Engineer: The target is an XRE family transcriptional regulator from Desulfobacula sp., or possibly one domain of it: MFDLVLDKALSKCGSSKALAIEIGKSPSEITKFRSGEAGFKIEHIEKLIKISGLIIAPADKEAKLKTALKIMSELFIEESKNQP

The starting nanobody, numbered sequentially along its chain: QVQLVESGGGLVQAGGSLRLSCAASGAIDSILQMTWFRQAPGKEREFVAAVILSFGVTTYLPSVKGRFTISRDNAKNTVYLQMSSLKPEDTAVYYCGGNKEFIGPRGGNADYWGQGTQVTVSS

This is the structural model for those sequences.
């Protein structure tokens, strides 16, 4: 299982290329982010959350970001265990 | 330009504790995330723990969760790794890395790297 936030955003946009356009990145930057080779700035994480349509509690912006970052970090760790 | 310097490594008996430090200097306002990695001889570098500085979000490798704690002191621009209940399998060179962006642990990648500090846990 990959990042739930990223997977939902991809689903909403229909492709990596479309998602890249929506958040102001290139398709290769999306690929590198998924693989852990490169990172995203907080402003791009905010755009991913918005596009994903996920309702993340708490409603406060900063707490929402903290929650999303924790979820994404935990999912990345689970993925690294599946790819020795 | 950011410089990272690790310290606090050493030799310790199994069950013991050590506290590693990663002191940051230079253009440190640009760093979003600090990560501890470790590398044992003949093995790939592996993620140990990370903190997203402005949000205080911490993340741990499952095998160290509950034994290691990552923390920071903003006044000293230093990130710590408190290691307890140490096991021989924790023996490695420990590196701190700094990133300007949020990055997943799998790639083992960082914008800035320290030199590393040796931790040896004897049985």
């Amino acid at each position: 299982m990959f990042d739930l936030v990223l997977d939902k955003a991809l689903s909403k946009c229909g492709s990596s290329k479309a998602l890249a356009i929506e958040i102001g990145k290139s398709p290769s930057e999306i690929t590198k982010f998924r693989s852990g080779e490169a990172g995203f700035k907080i402003e791009h994480i905010e755009k991913l959350i918005k596009i994903s349509g996920l309702i993340i509690a708490p409603a406060d912006k900063e707490a929402k970001l903290k929650t999303a970052l924790k979820i994404m970090s935990e999912l990345f760790i689970e993925e690294s265990k599946n790819q020795p | 330009q950011v410089q990272l310097v690790e310290s606090g490594g050493g030799l310790v008996q199994a069950g013991g504790s050590l506290r590693l430090s990663c002191a940051a200097s230079g253009a440190i306002d640009s760093i979003l995330q600090m990560t501890w990695f470790r590398q044992a001889p003949g093995k790939e570098r592996e993620f140990v723990a990370a903190v997203i500085l402005s949000f205080g979000v911490t993340t741990y490798l499952p095998s160290v969760k509950g034994r290691f704690t990552i923390s920071r002191d903003n006044a000293k621009n230093t990130v710590y790794l408190q290691m307890s209940s140490l096991k021989p399998e924790d023996t490695a060179v420990y590196y701190c890395g700094g990133n300007k962006e949020f990055i997943g642990p799998r790639g083992g990648n960082a914008d800035y790297w320290g030199q590393g500090t040796q931790v040896t846990v004897s049985s």

Analyst: Every structure and binding outcome here is computed, not measured.

Engineer: The binder's Phe102, in CDR3, rests against the target's Phe33, Ile45, Leu69, Met72 and Phe76, and forms a backbone hydrogen bond with its Phe40. Is F102R likely to strengthen binding?

Analyst: No, it probably weakens it. The variant has no reliable modelled pose, presumably because a charged side chain is costly to bury in so hydrophobic a pocket. The starting design remains the template.

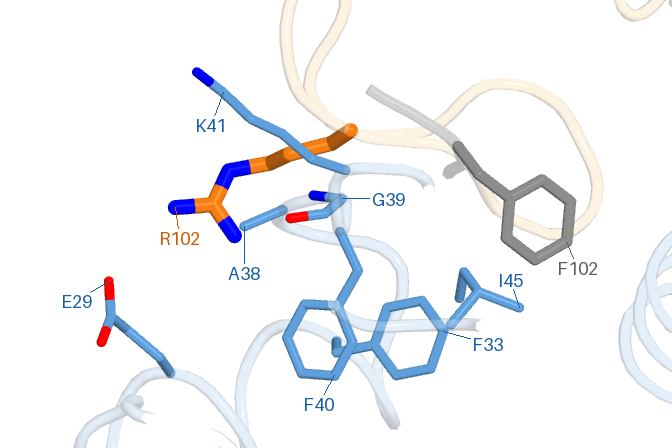
F102R laid onto the earlier design's pose near the target's Phe33, Phe40 and Ile45, with the old side chain gray, the new one orange and target residues blue. Dashes in these pictures mark polar contacts in a single prediction; the text counts only contacts that most of the models share.

Engineer: Leu32, in the binder's CDR1, touches the target's Ile42. Following L32E with F102S, how does the binder compare with the template?

Analyst: It is predicted to bind worse, and its placement is uncertain. Both changes replace hydrophobic side chains with polar ones, so either could be responsible.

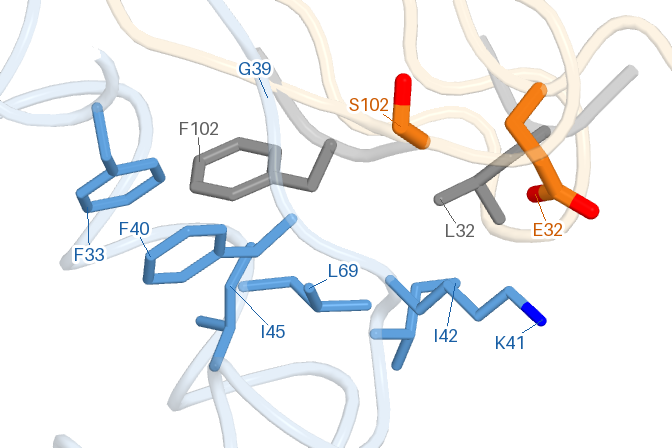
F102S and L32E with the target's Phe33, Ile42, Ile45 and Leu69.

Engineer: The binder's Asn109, in CDR3, hydrogen-bonds to the backbone of the target's Glu37. True or false: F102L with N109T would cost some binding.

Analyst: True, a loss is predicted, with no dependable pose. Leucine is hydrophobic but may fill the pocket less well than a ring, and threonine may miss the hydrogen bond.

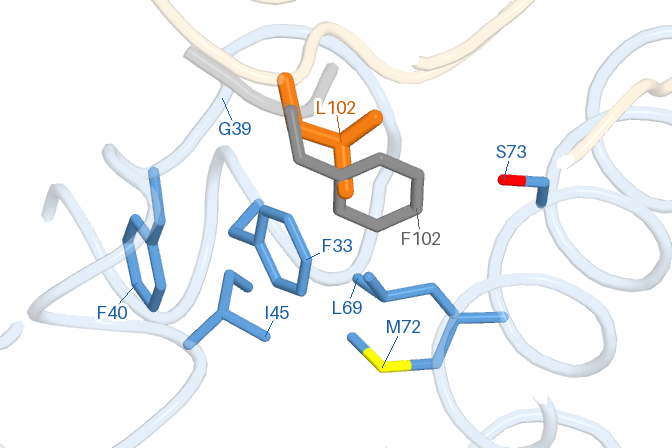
F102L with the target's Phe33, Ile45, Leu69 and Met72.

Engineer: Arg106, in the binder's CDR3, touches the target's Ser35, Ser80 and Gln83, hydrogen-bonding to the last. Is F102N with R106K likely to strengthen binding?

Analyst: No, it probably weakens it, and no clear arrangement emerges. Lysine keeps the charge, so I suspect the polar asparagine in the pocket, though the pair doesn't isolate it.

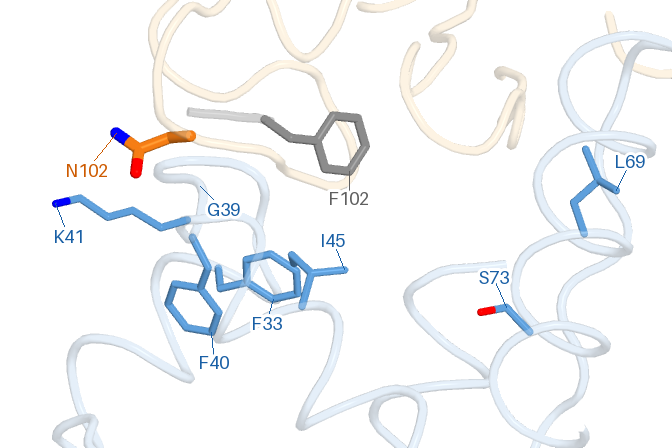
F102N with the target's Phe33, Phe40, Ile45 and Leu69.

Engineer: The binder's Glu101, in CDR3, lies along Gly39, Phe40 and Lys41 in a target loop. How does E101I compare with the template when joined by L32Y, opposite the target's Ile42?

Analyst: It is expected to bind worse, without a trustworthy pose. Tyrosine may crowd that contact, or isoleucine may suit the loop less than an acid does.

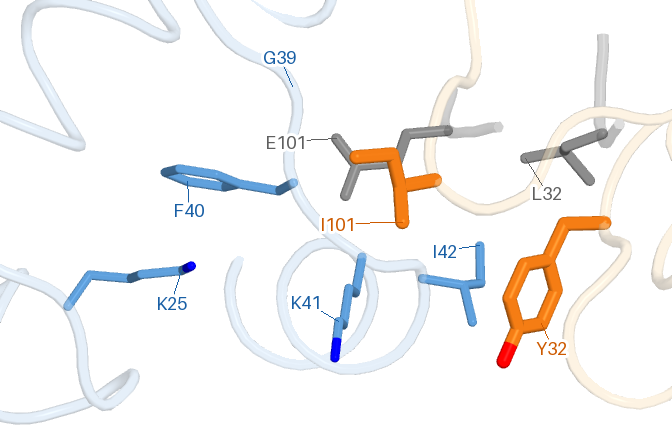
E101I and L32Y with the target's Gly39, Phe40, Lys41 and Ile42.

Engineer: Ile103, in the binder's CDR3, covers Gly36, Ala38 and Gly39 in the same target loop. True or false: I103V with R106K would cost binding.

Analyst: False; predicted binding is retained at about the same level, and the template stays. Valine keeps isoleucine's contacts. Lysine still touches the target's Ser80 and Gln83 but loses Ser35 and the hydrogen bond, which suggests those are dispensable.

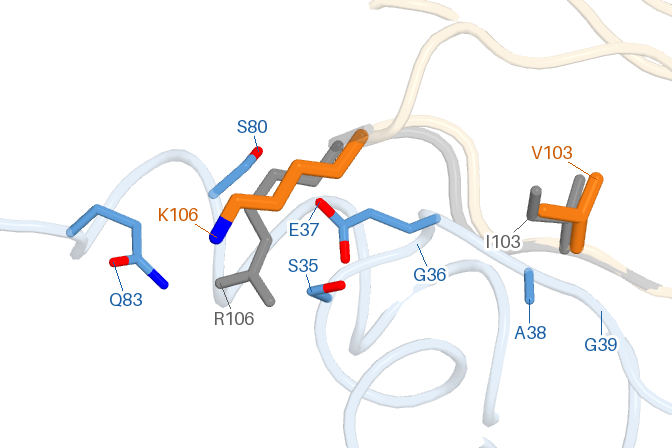
R106K and I103V with the target's Gly36, Ala38, Gly39, Ser80 and Gln83.

Engineer: Phe55, in the binder's CDR2, sits among the target's Ile42, Glu62, Leu65, Lys66 and Leu69. Is F55W with R106N likely to strengthen binding?

Analyst: No, it probably weakens it, and the docking becomes uncertain. Tryptophan may be too large for the space between these helical residues, although the asparagine could contribute.

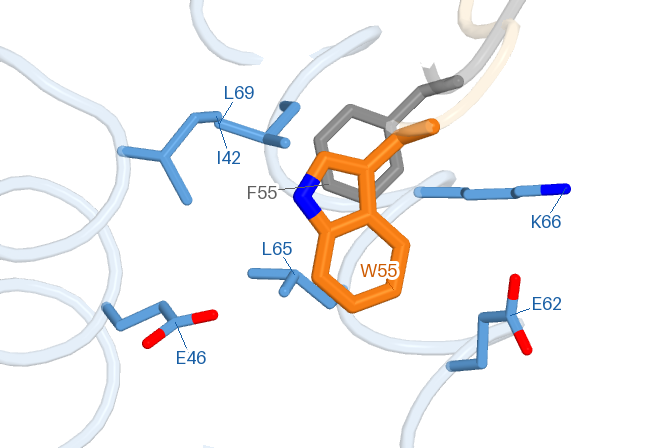
F55W with the target's Ile42, Glu62, Leu65, Lys66 and Leu69.

Engineer: Back to the binder's Glu101 on the loop and Phe102 in the pocket. Following E101L with F102I, how does it compare?

Analyst: It is predicted to bind worse than the template, with no settled pose. Every variant lacking Phe102 fares worse, hinting that the pocket needs a flat ring, but here the acid is gone too.

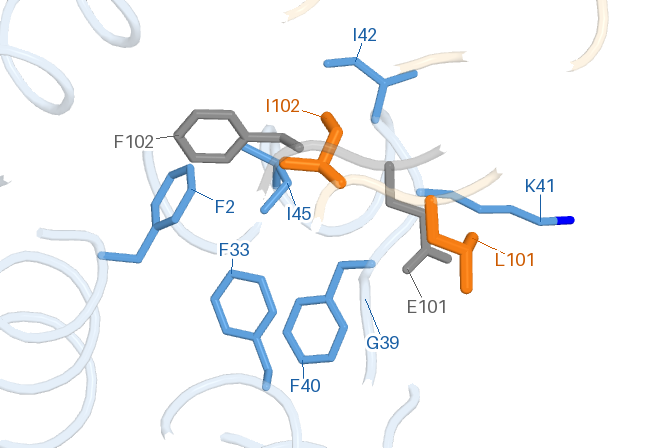
F102I and E101L with the target's Phe33, Phe40, Lys41 and Ile45.

Engineer: True or false: F55S in the binder's helix-facing CDR2, with I103L over the target loop, would cost binding.

Analyst: True, binding is expected to fall, and no convincing complex forms in the prediction. Serine would give up the ring's broad hydrophobic contact, while leucine branches differently from isoleucine and may fit the loop poorly.

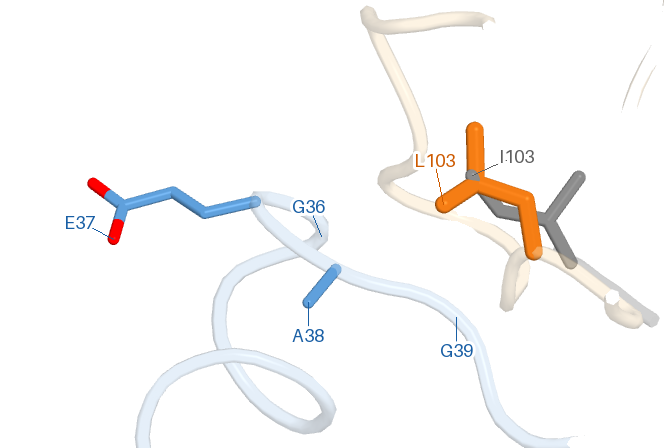
I103L with the target's Gly36, Glu37, Ala38 and Gly39.

Engineer: Val57, in the binder's CDR2, leans on the target's Lys66 and Lys70. Is V57W alone likely to strengthen binding?

Analyst: No, it probably weakens it, leaving the pose in doubt. Valine can nestle against the lysines' hydrocarbon stems, whereas tryptophan may push CDR2 off that helix.

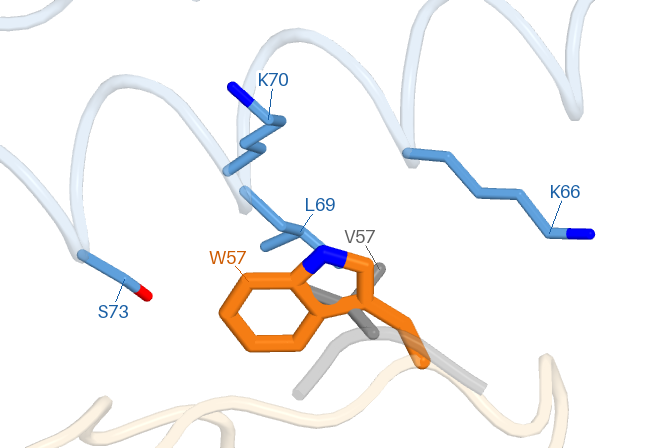
V57W with the target's Lys66, Leu69, Lys70 and Ser73.

Engineer: The backbone of the binder's Thr58, also in CDR2, hydrogen-bonds to the target's Lys70. How does T58V compare with the template when paired with I103F over the loop?

Analyst: Its predicted binding is worse, and it cannot be placed reliably. A backbone bond needs no particular side chain, so the ring's bulk is a plausible cause, though an effect of valine on CDR2 remains possible.

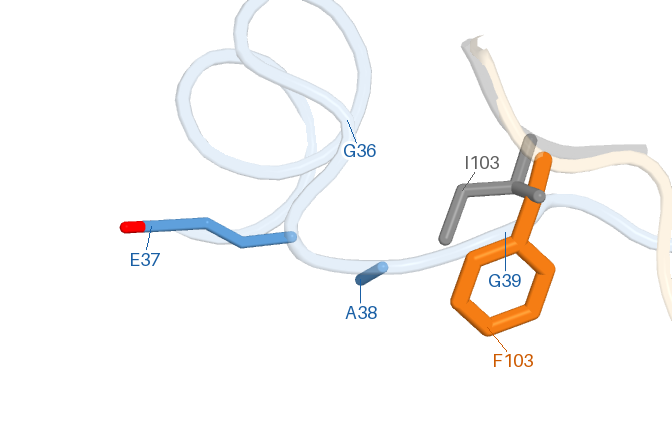
I103F with the target's Gly36, Glu37, Ala38 and Gly39.

Engineer: Gly104, in the binder's CDR3, only grazes the target's Gly36 and Phe76. True or false: G104F with R106G, which removes the side chain bonded to the target's Gln83, would cost binding.

Analyst: False; it is predicted to gain binding, and this becomes the template. Phe104 reaches the target's Phe33, Arg34, Met72 and Phe76, while Gly106 just brushes Phe76. The binder's Phe102 and Pro105 both lose contact with Phe76, and Pro105 picks up the target's Ser73. The ring probably covers unused hydrophobic surface, and glycine may help CDR3 adjust, but their shares can't be separated.

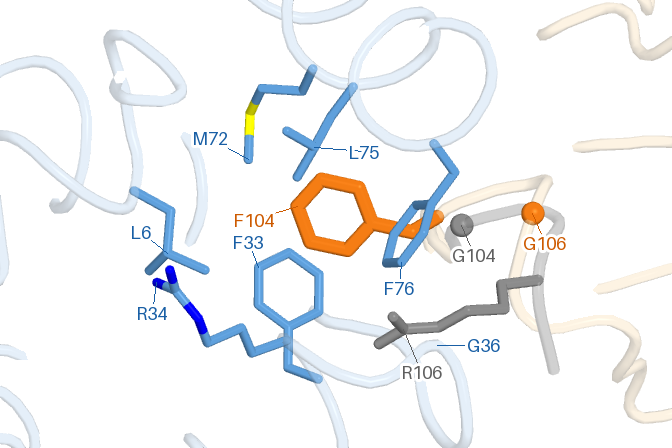
G104F and R106G with the target's Phe33, Arg34, Met72 and Phe76.

Engineer: On this template, the binder's Glu101 still meets the target's Gly39, Phe40 and Lys41. Is E101M likely to strengthen binding?

Analyst: No, it probably weakens it. Methionine touches the same residues, so contacts don't explain the result. Losing a negative charge near the target's Lys41 might, which would also fit the isoleucine and leucine variants.

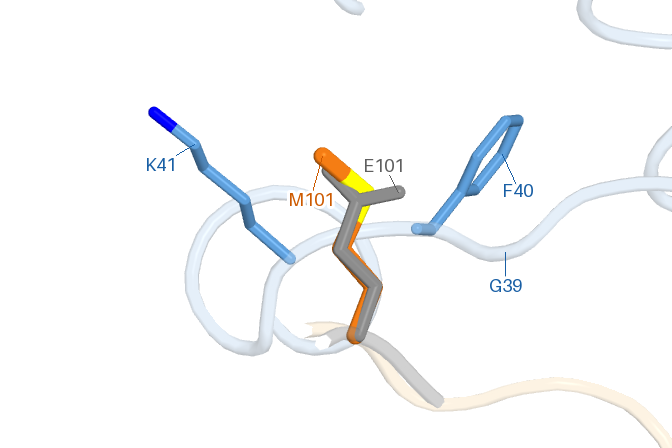
E101M with the target's Gly39, Phe40 and Lys41.

Engineer: Thr59, in the binder's CDR2, now touches the target's Ser73 and Glu74. Following T59D with I103S over the loop, how does the binder compare?

Analyst: It is predicted to bind far worse than the template, with no credible pose. Aspartate may be repelled by the target's Glu74, and serine would remove hydrophobic cover from the loop.

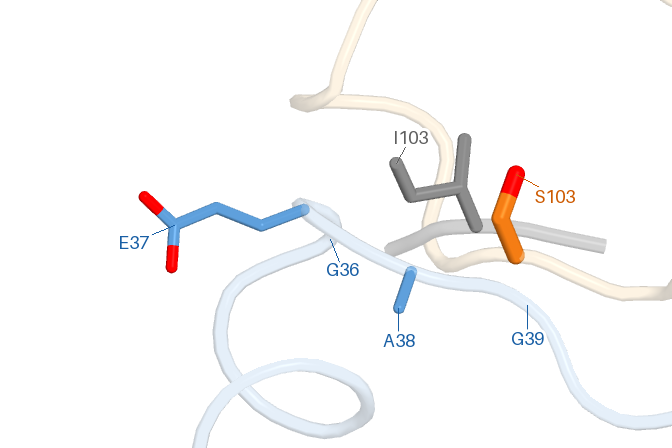
I103S with the target's Gly36, Glu37, Ala38 and Gly39.

Engineer: The binder's Leu32 still touches the target's Ile42, and its Val57 the target's Lys66 and Lys70. True or false: L32Y with V57Q would cost binding.

Analyst: True, a large loss is predicted, and the binder's position is unresolved. Both replacements are larger and more polar, and either might disrupt a close hydrophobic fit.

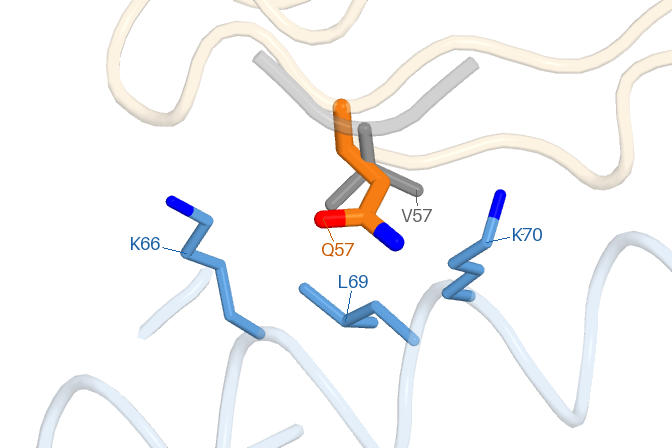
V57Q with the target's Lys66, Leu69 and Lys70.

Engineer: Ser54, in the binder's CDR2, has no consistent contact with the target. Is S54R likely to strengthen binding?

Analyst: Yes, likely, and it becomes the template. Arginine forms a salt bridge with the target's Glu62. Its length and charge appear to add an interaction at the interface's edge, where serine had little to give up.

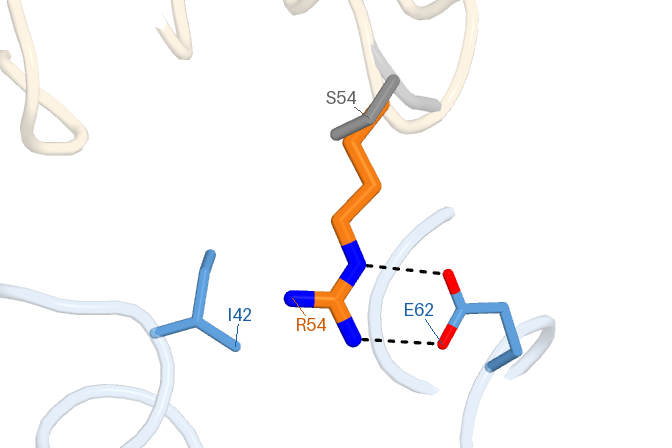
S54R with the target's Ile42 and Glu62.

Engineer: The binder's Ile103 still covers the target's Gly36, Ala38 and Gly39, and its Asn109 bonds to the backbone of the target's Glu37. Following I103V with N109Y, how does it compare?

Analyst: It is predicted to bind better, so both changes enter the template. Valine now touches only Gly36, and tyrosine lies against Glu37 in place of the hydrogen bond. Since I103V appeared earlier in a neutral pair, the ring's broader surface may be what helps, but neither change is isolated.

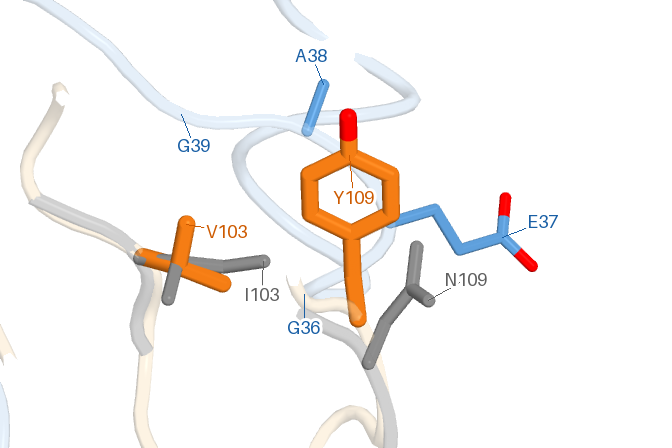
I103V and N109Y with the target's Gly36, Glu37, Ala38 and Gly39.

Engineer: The binder's Arg54 pairs with the target's Glu62, and its Val57 rests on the target's Lys66 and Lys70. True or false: R54K with V57L would cost binding.

Analyst: True, the predicted loss is large, so the template stays. Lysine keeps the salt bridge, while leucine touches the target's Leu69 and Lys70 and leaves Lys66. The binder's Phe55 loses the target's Ile42, and its Thr58 loses the hydrogen bond to Lys70. Leucine may be displacing CDR2, consistent with the other larger residues tried there, though lysine could share the blame.

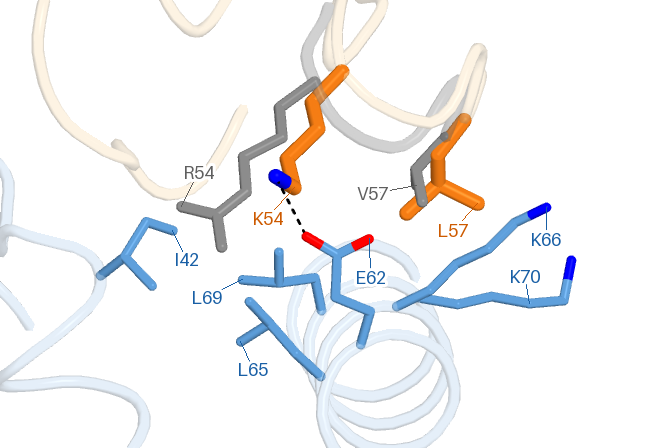
V57L and R54K with the target's Glu62, Lys66, Leu69 and Lys70.

Engineer: Which design comes out best overall?

Analyst: The one carrying S54R, I103V, G104F, R106G and N109Y. It is predicted to bind far better than the start, with moderate confidence in the modelled interface.

Its sequence: QVQLVESGGGLVQAGGSLRLSCAASGAIDSILQMTWFRQAPGKEREFVAAVILRFGVTTYLPSVKGRFTISRDNAKNTVYLQMSSLKPEDTAVYYCGGNKEFVFPGGGYADYWGQGTQVTVSS

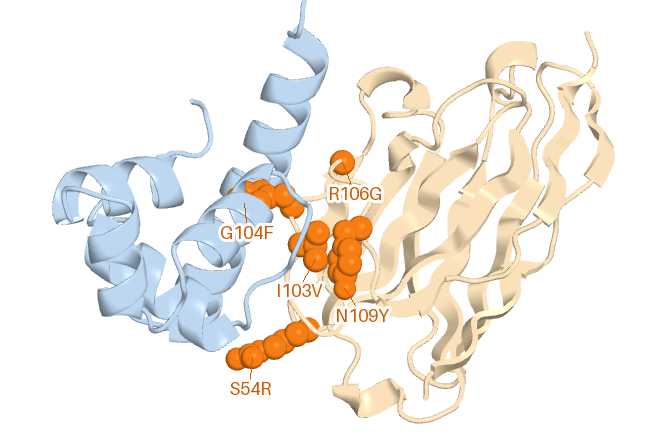
The whole final complex, with the target pale blue, the binder pale orange and side chains that differ from the start as orange spheres.

Engineer: What does this target want from a binder?

Analyst: The predictions favor aromatic rings on its hydrophobic helical surface. In CDR3, Phe102 meets the target's Phe33, Leu69 and Met72 and keeps its backbone bond to Phe40, while Phe104 extends the coverage to Arg34 and Phe76. Along the target loop, they favor acidic Glu101, a compact valine or isoleucine at binder position 103, and Tyr109 alongside that valine. Binder position 106 can be glycine, at least with Phe104.

In CDR2, they favor Phe55 between the target's Ile42 and Leu69, small Val57 against its lysines, the backbone bond from Thr58, and Arg54 opposite its Glu62. The binder's Leu32 covers the target's Ile42, and its framework Phe47 and Pro62 meet the target's Ile77, though neither framework residue is varied.

The clearest things to avoid in the binder are a charge replacing Phe102, bulk at 57 and loss of the acid at 101. The predictions also disfavor other replacements of Phe102, replacing Leu32 or Phe55, aspartate at 59, and leucine, phenylalanine or serine at 103, but those warnings rest on paired changes.